Q: The target is a LysR family transcriptional regulator from Vibrio, possibly just one domain of it.

Target sequence: MERHSLDDLLLFVSVARYQSLTQASERLNVPLATLSRKLKRLETNLNCRLFNRSAHHFALTNDGEKYYQLCEPLLLSLNNVTSRIATERQSLSGTSKYQRQLT

Starting nanobody, numbered sequentially: QVQLVESGGGLVQPGGSLRLSCAASGSTSGILSMGWYRQAPGEQRESVASMFSDGVTEYADSVKGRFTISRDNAKNTVALQMNSLKPEDTAVYYCHADTDENGNMVDYWGQGTQVTVSS

Predicted starting complex, target first:
Amino acid sequence: MERHSLDDLLLFVSVARYQSLTQASERLNVPLATLSRKLKRLETNLNCRLFNRSAHHFALTNDGEKYYQLCEPLLLSLNNVTSRIATERQSLSGTSKYQRQLT
Amino acid sequence: QVQLVESGGGLVQPGGSLRLSCAASGSTSGILSMGWYRQAPGEQRESVASMFSDGVTEYADSVKGRFTISRDNAKNTVALQMNSLKPEDTAVYYCHADTDENGNMVDYWGQGTQVTVSS
Repeated sequence: MERHSLDDLLLFVSVARYQSLTQASERLNVPLATLSRKLKRLETNLNCRLFNRSAHHFALTNDGEKYYQLCEPLLLSLNNVTSRIATERQSLSGTSKYQRQLT
Repeated sequence: QVQLVESGGGLVQPGGSLRLSCAASGSTSGILSMGWYRQAPGEQRESVASMFSDGVTEYADSVKGRFTISRDNAKNTVALQMNSLKPEDTAVYYCHADTDENGNMVDYWGQGTQVTVSS
């Protein structure tokens, strides 16, 4: 039930960072319809709206800002840890690439 | 801007069927999904069925197996076939569209159509 929450949070943070659904779609190589569906699923699972869908410019709701501020540093910290691990493995001979889609 | 026009509501006996239709017009190239929400008096508006532009559909658990959403690919029209209707399906049904407008997510709502299931 909540197994998709972390992946959906990553998509949310990316959309919020780019301030654009289209740019996040292109950057992440995720089709727009899929991205939209997963973001709507995240809002349903959190029982709150994250995006202000009536605004003329990209905007988060108050809840969206709170989730972004809480999640974005944690995801950056996780990405830093995985980059350090990958760098240490490169000095020994190997690299995992799944963690890089966060950058 | 997108305009949504619903049709097909009405009064029906329990066990009966209705078909709702919704046509989108205006700047429709950015539509990511179309579907239906409903709201009964004193209750929150709830999602009923959605059709995404990639053809994926989603349904509320309470309507699975009884309702079917379909799309006319050429006309930006979705329909909701409602079978085996129950009194608890009584509500105002709203067409809804989710759009991408230059990277901004915007949604649009129809005016609503009343569905009443009563003997």

Every structure and binding effect described here is predicted by computation, not measured.

What happens on changing the binder's aspartate 107 to asparagine?

A: Asp107, in CDR3, lies against the target's Arg53, and their backbones share a hydrogen bond. The mutant underperforms in silico. Asparagine keeps both contacts, but the binder's Asp98 loses its salt bridge to Arg53. Since the two side chains are so alike in shape, the missing negative charge beside an arginine is the likely cause.

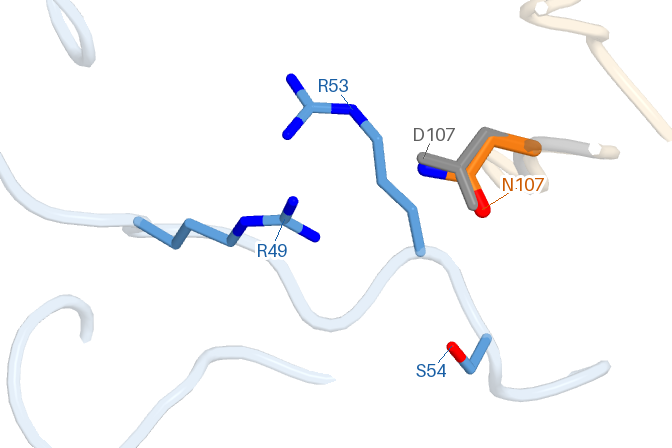
Aspartate 107 to asparagine, with the old side chain gray, the new one orange, and the target's Arg49, Arg53 and Ser54 blue. Dashes in these pictures mark polar contacts in a single prediction; the text follows the consensus of the predictions, so the two can differ.

Q: What about leucine 32 to phenylalanine together with asparagine 104 to serine?

A: The binder's Leu32, in CDR1, rests on the target's Leu32 and Ser36. Asn104, in CDR3, touches target His57 and hydrogen-bonds to the backbone of Ala55. This pair ranks lower than the parent. Phenylalanine keeps only the Ser36 contact, and serine bonds to the backbone of target Phe58 instead. Either change could be responsible.

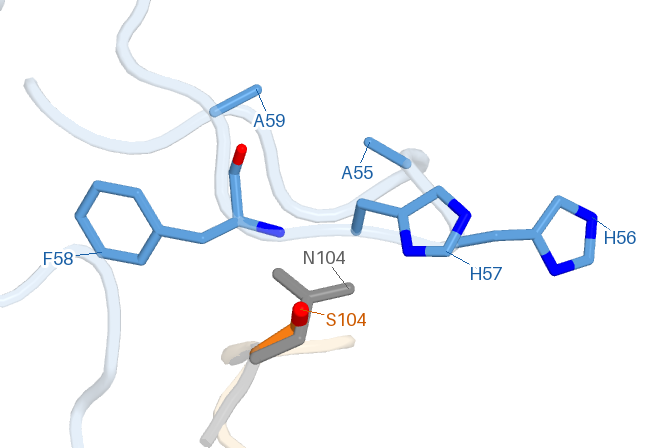
Asparagine 104 to serine, beside target residues Ala55 through Ala59.

Q: And aspartate 98 to valine?

A: Asp98, in CDR3, hydrogen-bonds to the target's Ser36 and forms a salt bridge with Arg53. The change is a predicted gain, and this mutant becomes the parent. Valine only grazes those residues, but the binder's Met105 now packs against both, and its Ser50 bonds to target Lys40. A small nonpolar residue may let its neighbors settle better than the charged one does.

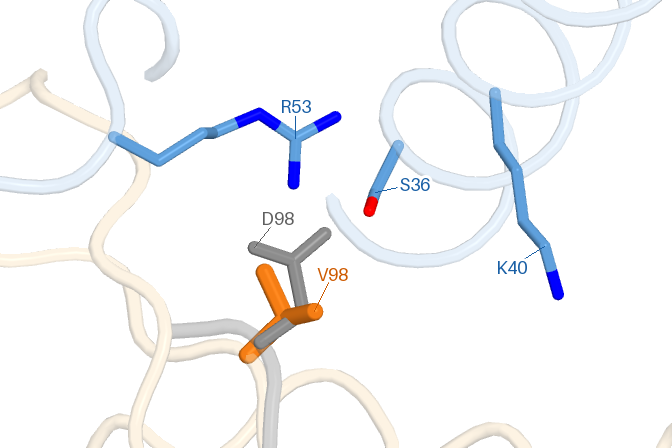
Aspartate 98 to valine, with the target's Ser36, Lys40 and Arg53.

Q: How does threonine 57 to alanine fare with aspartate 107 to glutamate?

A: Thr57, in CDR2, has no lasting hold on the target, while Asp107 now adds a salt bridge to its contacts with target Arg53. The mutant ranks about level with the parent, so neither change is kept. Alanine also stays clear of the target. Glutamate keeps the packing and backbone bond at Arg53 but pairs its charge with target Arg49. One salt bridge may simply replace another.

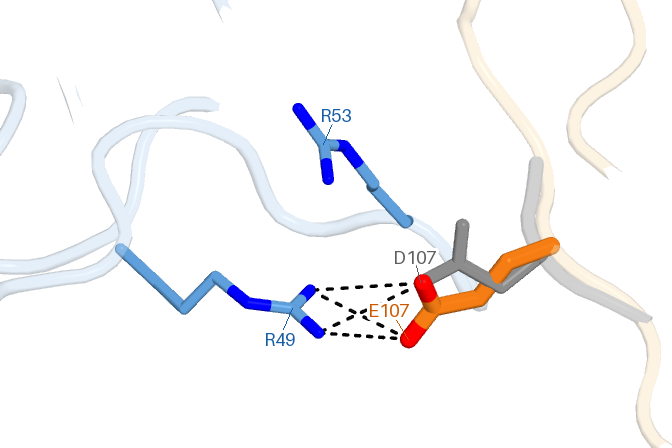
Aspartate 107 to glutamate, near the target's Arg49 and Arg53.

Q: What does methionine 105 to glutamate do?

A: Met105, in CDR3, nestles among the target's Leu21, Ser36, Leu39, Phe51 and Arg53. The predicted loss is large, and no reliable bound structure emerges. Giving up nonpolar packing while adding charge to an already acidic loop may cost too much in this parent.

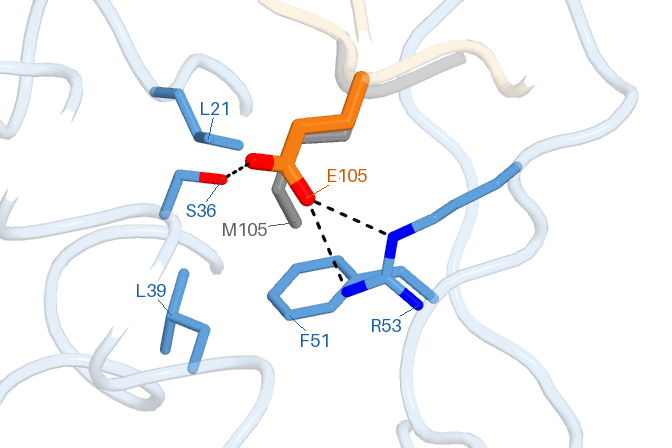
Methionine 105 to glutamate, among the target's Leu21, Ser36, Leu39, Phe51 and Arg53.

Q: What about aspartate 100 to leucine?

A: Asp100, also in CDR3, hydrogen-bonds to the target's Thr22. The mutant scores far below the parent and cannot be placed on the target with confidence. Leucine offers neither that bond nor a negative charge, and this version of the loop may depend on one or both.

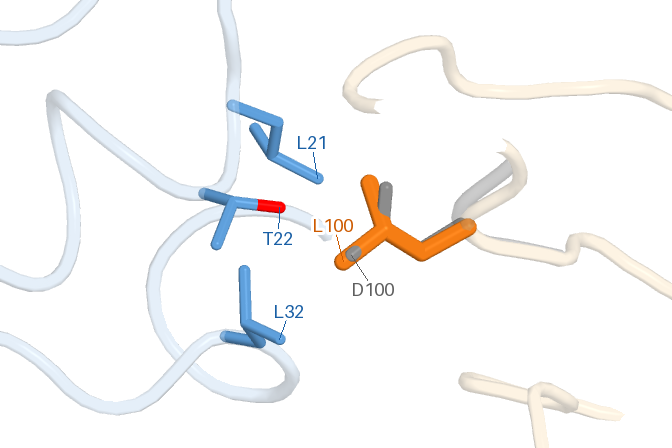
Aspartate 100 to leucine, laid onto the parent's pose near the target's Leu21, Thr22 and Leu32.

Q: And methionine 105 to leucine?

A: This again replaces the methionine lying between the target's Leu21, Ser36, Leu39, Phe51 and Arg53. Predicted affinity is essentially unchanged, and the parent stays. Leucine packs against only Leu21 and Arg53, which suggests that the other contacts are dispensable.

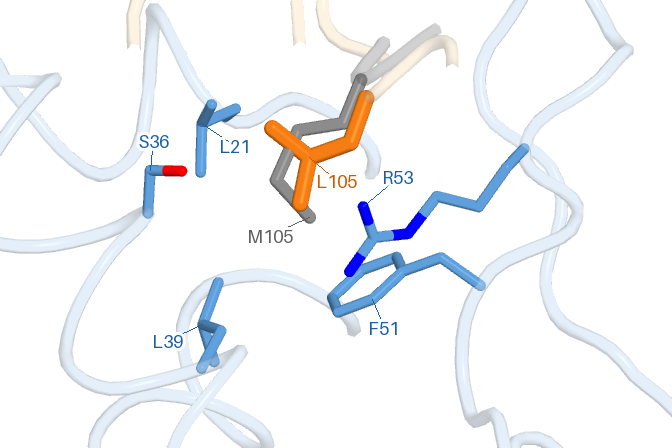
Methionine 105 to leucine, with the target's Leu21, Ser36, Leu39, Phe51 and Arg53.

Q: How does aspartate 100 to glycine compare?

A: The side chain removed is the one bonded to target Thr22. The change is expected to reduce affinity. Glycine makes no persistent contact, and the binder's Asp54 slips off target Ala33. The lost bond or charge may again matter, and glycine could also loosen the loop.

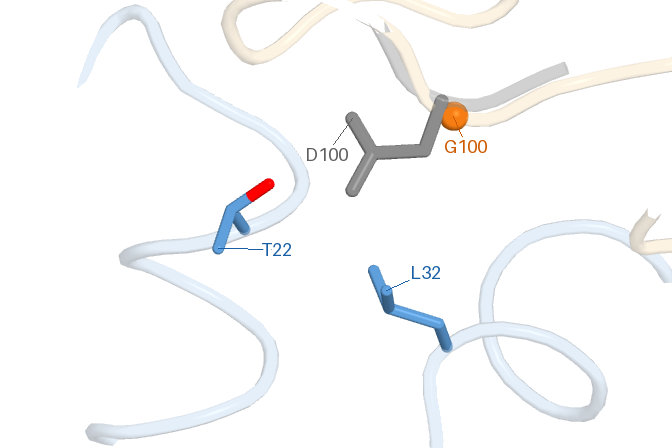
Aspartate 100 to glycine, near the target's Thr22 and Leu32.

Q: What comes of phenylalanine 52 to threonine?

A: Phe52, in CDR2, lies against Arg37 on a target helix. The mutant ranks far lower, with no trustworthy pose. A broad, nonpolar ring suits the long side chain of arginine, and threonine is probably too small and polar to substitute.

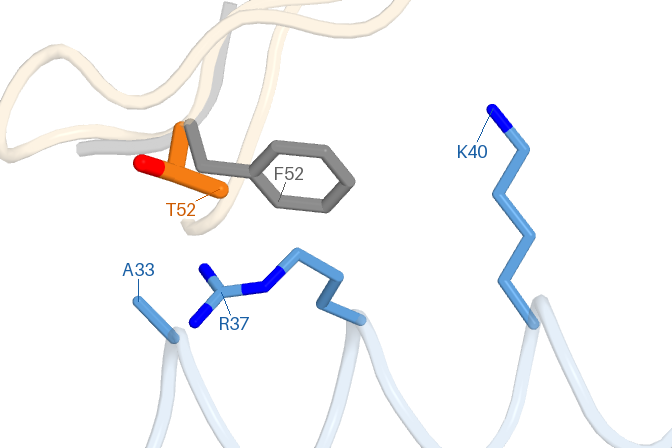
Phenylalanine 52 to threonine, laid onto the parent's pose beside the target's Ala33, Arg37 and Lys40.

Q: And glutamate 58 to asparagine?

A: Glu58, in CDR2, also leans on the target's Arg37. This mutant underperforms badly in silico, and its placement is uncertain. Asparagine is shorter and neutral, so it plausibly gives up both reach and attraction to the positive patch at target Arg37 and Lys40.

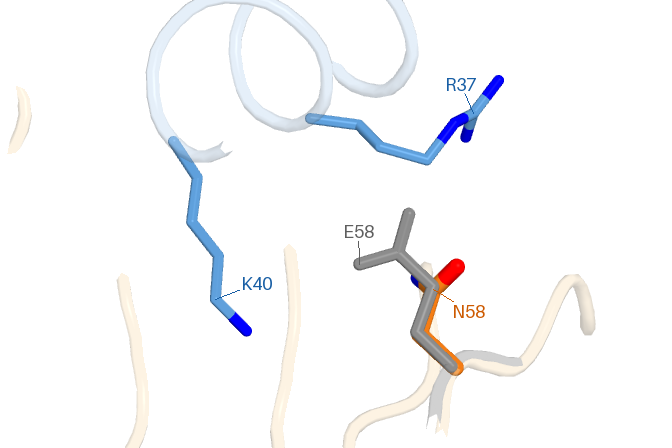
Glutamate 58 to asparagine, laid onto the parent's pose by the target's Arg37 and Lys40.

Q: What if aspartate 100 to leucine and methionine 105 to glutamate are combined?

A: Asp100 holds the bond to target Thr22, and Met105 sits in the patch around target Leu21 and Arg53. Although each change alone is a large predicted loss, together they outperform the parent in silico, and both are carried forward.

Glu105 still packs against target Leu21, Ser36 and Arg53, and it adds a hydrogen bond to Ser36 and a salt bridge to Arg53. Leu100 only brushes the target's Leu21, Thr22 and Leu32. The binder's Gly103 and Asn104 gain bonds to the target backbone at Thr22 and Leu21 respectively, and its framework Tyr37 bonds to target Lys40, though its Leu32 loses its packing. One reading is that the pair moves a negative charge to a better place while preserving the loop's net charge, which neither change does alone.

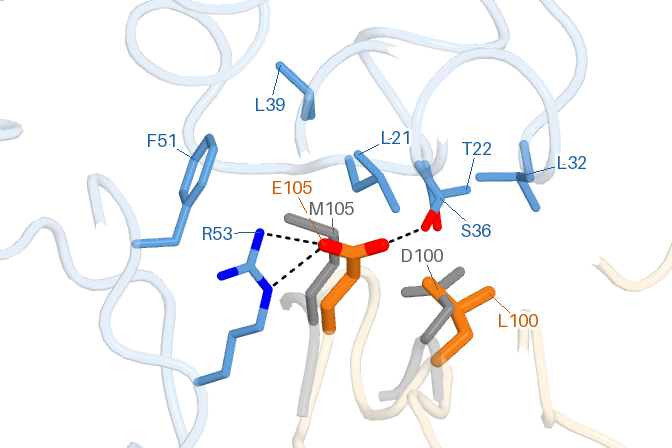
Methionine 105 to glutamate and aspartate 100 to leucine, with the target's Leu21, Thr22, Leu32, Ser36, Leu39, Phe51 and Arg53.

Q: What about asparagine 104 to phenylalanine with valine 106 to tyrosine?

A: Asn104 now bonds to the backbone of target Leu21 and touches Phe58, while Val106 skims target Arg53 and Ala55. The result is a predicted loss. Phenylalanine rests on target His57 and Phe58, and tyrosine covers Arg53 through His56, hydrogen-bonding to the histidine. The added packing may not repay the lost bond to Leu21, though the two changes cannot be judged separately.

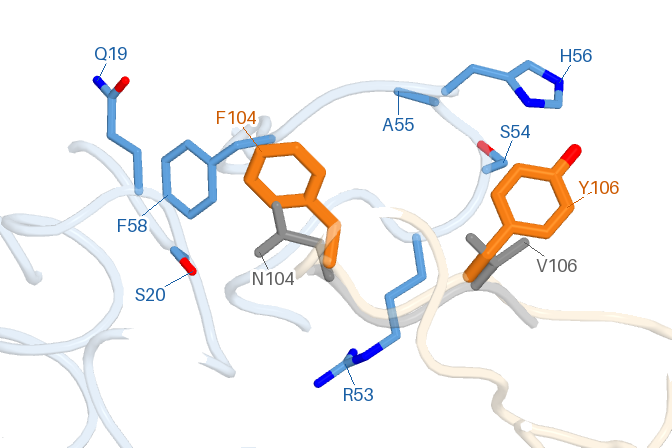
Asparagine 104 to phenylalanine and valine 106 to tyrosine, with target residues including Gln19, Arg53, His56 and Phe58.

Q: And serine 53 to proline with glycine 103 to methionine?

A: The binder's Ser53, in CDR2, lightly touches target Ala33. Gly103, in CDR3, pairs its backbone with those of target Leu21 and Thr22. The mutant is expected to reduce affinity sharply and yields no dependable pose. A side chain at 103 might crowd that close pairing, or proline might distort CDR2.

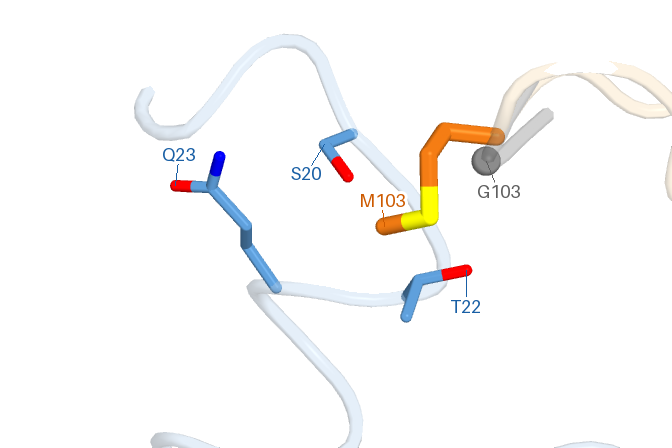
Glycine 103 to methionine, laid onto the parent's pose near the target's Ser20, Thr22 and Gln23.

Q: What does aspartate 107 to glutamate do by itself?

A: In this parent, Asp107 forms a salt bridge with target Arg49 and keeps its packing and backbone bond at Arg53. The mutant scores above the parent and replaces it. Glutamate makes the same contacts, while the binder's Glu101 gains a hydrogen bond to target His56 and its Glu105 loses packing on target Ser36. The longer side chain may let the loop sit more comfortably. The earlier tie involves another parent and an accompanying change, either of which could account for the difference.

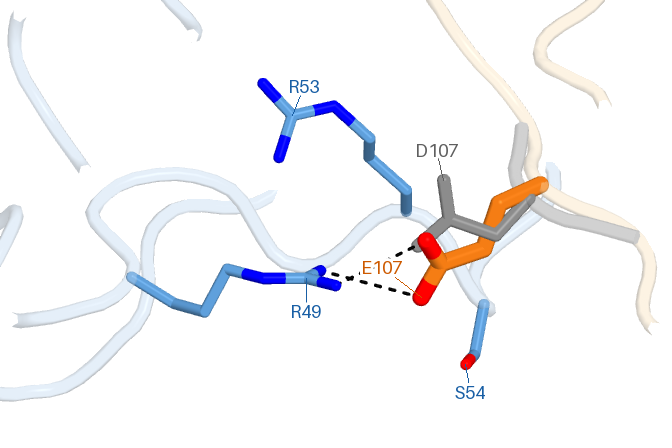
Aspartate 107 to glutamate, beside the target's Arg49, Arg53 and Ser54.

Q: How about aspartate 54 to glutamine with valine 56 to tryptophan?

A: Both are in CDR2. Asp54 touches target Ala33 and forms a salt bridge with Arg37, which Val56 also contacts. The pair ranks far below the parent, and no convincing complex is predicted. Removing the charge, adding a bulky ring, or both could spoil the fit around Arg37.

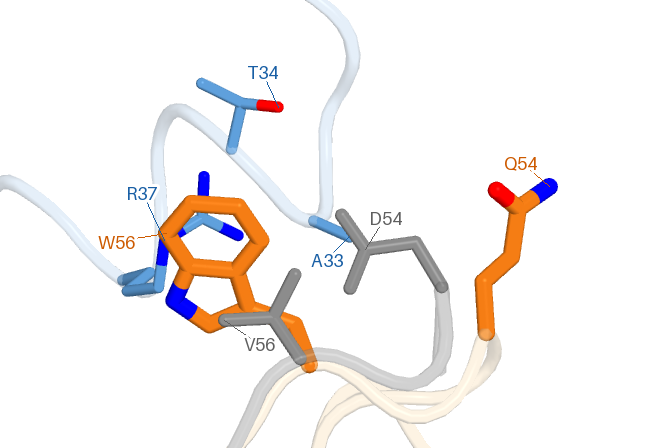
Aspartate 54 to glutamine and valine 56 to tryptophan, laid onto the parent's pose by the target's Ala33, Thr34 and Arg37.

Q: And leucine 100 to tyrosine?

A: Leu100 makes only glancing contact with the target's Leu21, Thr22 and Leu32. The change brings a large predicted loss. Tyrosine hydrogen-bonds to Thr22 and packs against target Leu32, while the binder's Asn104 loses a bond to the backbone of target Gln19. The ring may nudge the loop out of place, but these contacts do not explain so steep a drop.

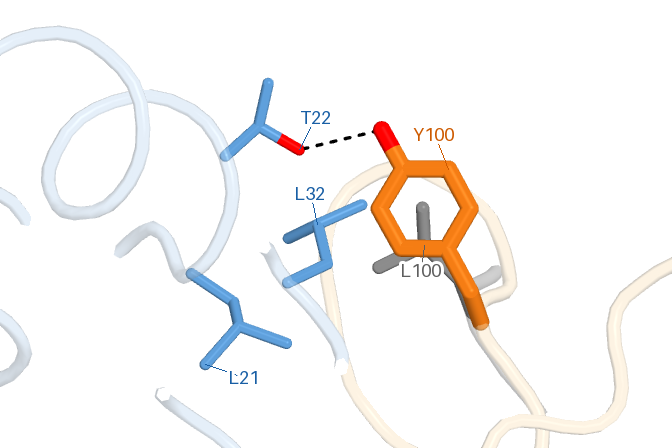
Leucine 100 to tyrosine, with the target's Leu21, Thr22 and Leu32.

Q: What about phenylalanine 52 to histidine?

A: Phe52 still rests against the target's Arg37. In silico, the mutant underperforms by a wide margin. Histidine keeps that contact, but the binder's Tyr37 loses its bond to target Lys40, and its Asn104 lets go of target Gln19. As with threonine, a smaller, more polar side chain seems a poor partner for this arginine.

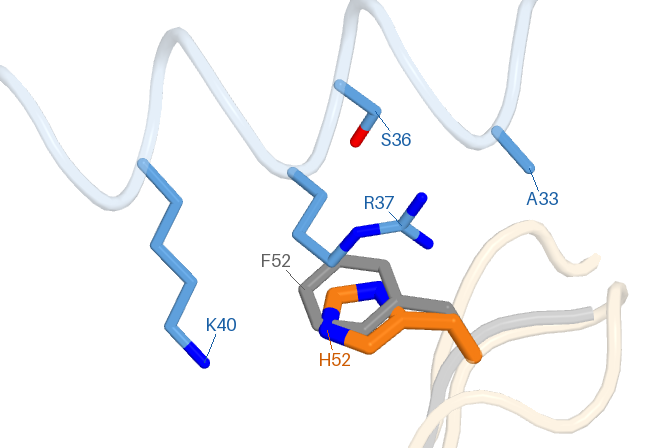
Phenylalanine 52 to histidine, near the target's Ala33, Ser36, Arg37 and Lys40.

Q: Which design comes out best overall?

A: The best carries aspartate 98 to valine, aspartate 100 to leucine, methionine 105 to glutamate and aspartate 107 to glutamate. It ranks far above the starting nanobody, and its interface is predicted with confidence.

Its sequence: QVQLVESGGGLVQPGGSLRLSCAASGSTSGILSMGWYRQAPGEQRESVASMFSDGVTEYADSVKGRFTISRDNAKNTVALQMNSLKPEDTAVYYCHAVTLENGNEVEYWGQGTQVTVSS

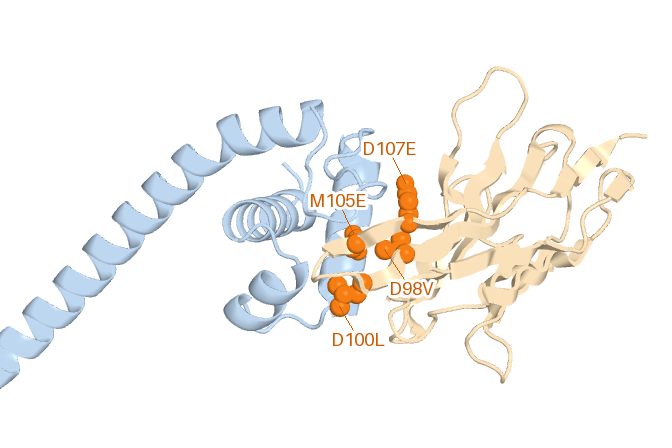
The whole final complex, with the target pale blue, the binder pale orange, and side chains that differ from the start as orange spheres.

Q: What does this target want from a binder?

A: The predictions favor well-placed acidic residues and close packing around its arginines. Target Arg37 is met by the binder's Phe52, Asp54, Val56 and Glu58, with the nonpolar ring at 52 and the glutamate at 58 best supported by single changes. The framework's Tyr37 and Ser47 hydrogen-bond to target Lys40.

In CDR3, they favor glutamates at 105 and 107, facing target Arg53 and Arg49, and a small nonpolar valine at 98. Glu105 is favored only with Leu100, so those positions should be chosen together. Gly103 and Asn104 hold the target backbone from Gln19 to Thr22 and seem worth keeping, although neither is changed alone.

The predictions argue against smaller polar residues at 52, asparagine at 58 or 107, and glycine or tyrosine at 100. Extra contacts are no guarantee of a predicted gain, as every mutant that introduces a bulky aromatic side chain ranks lower than its parent.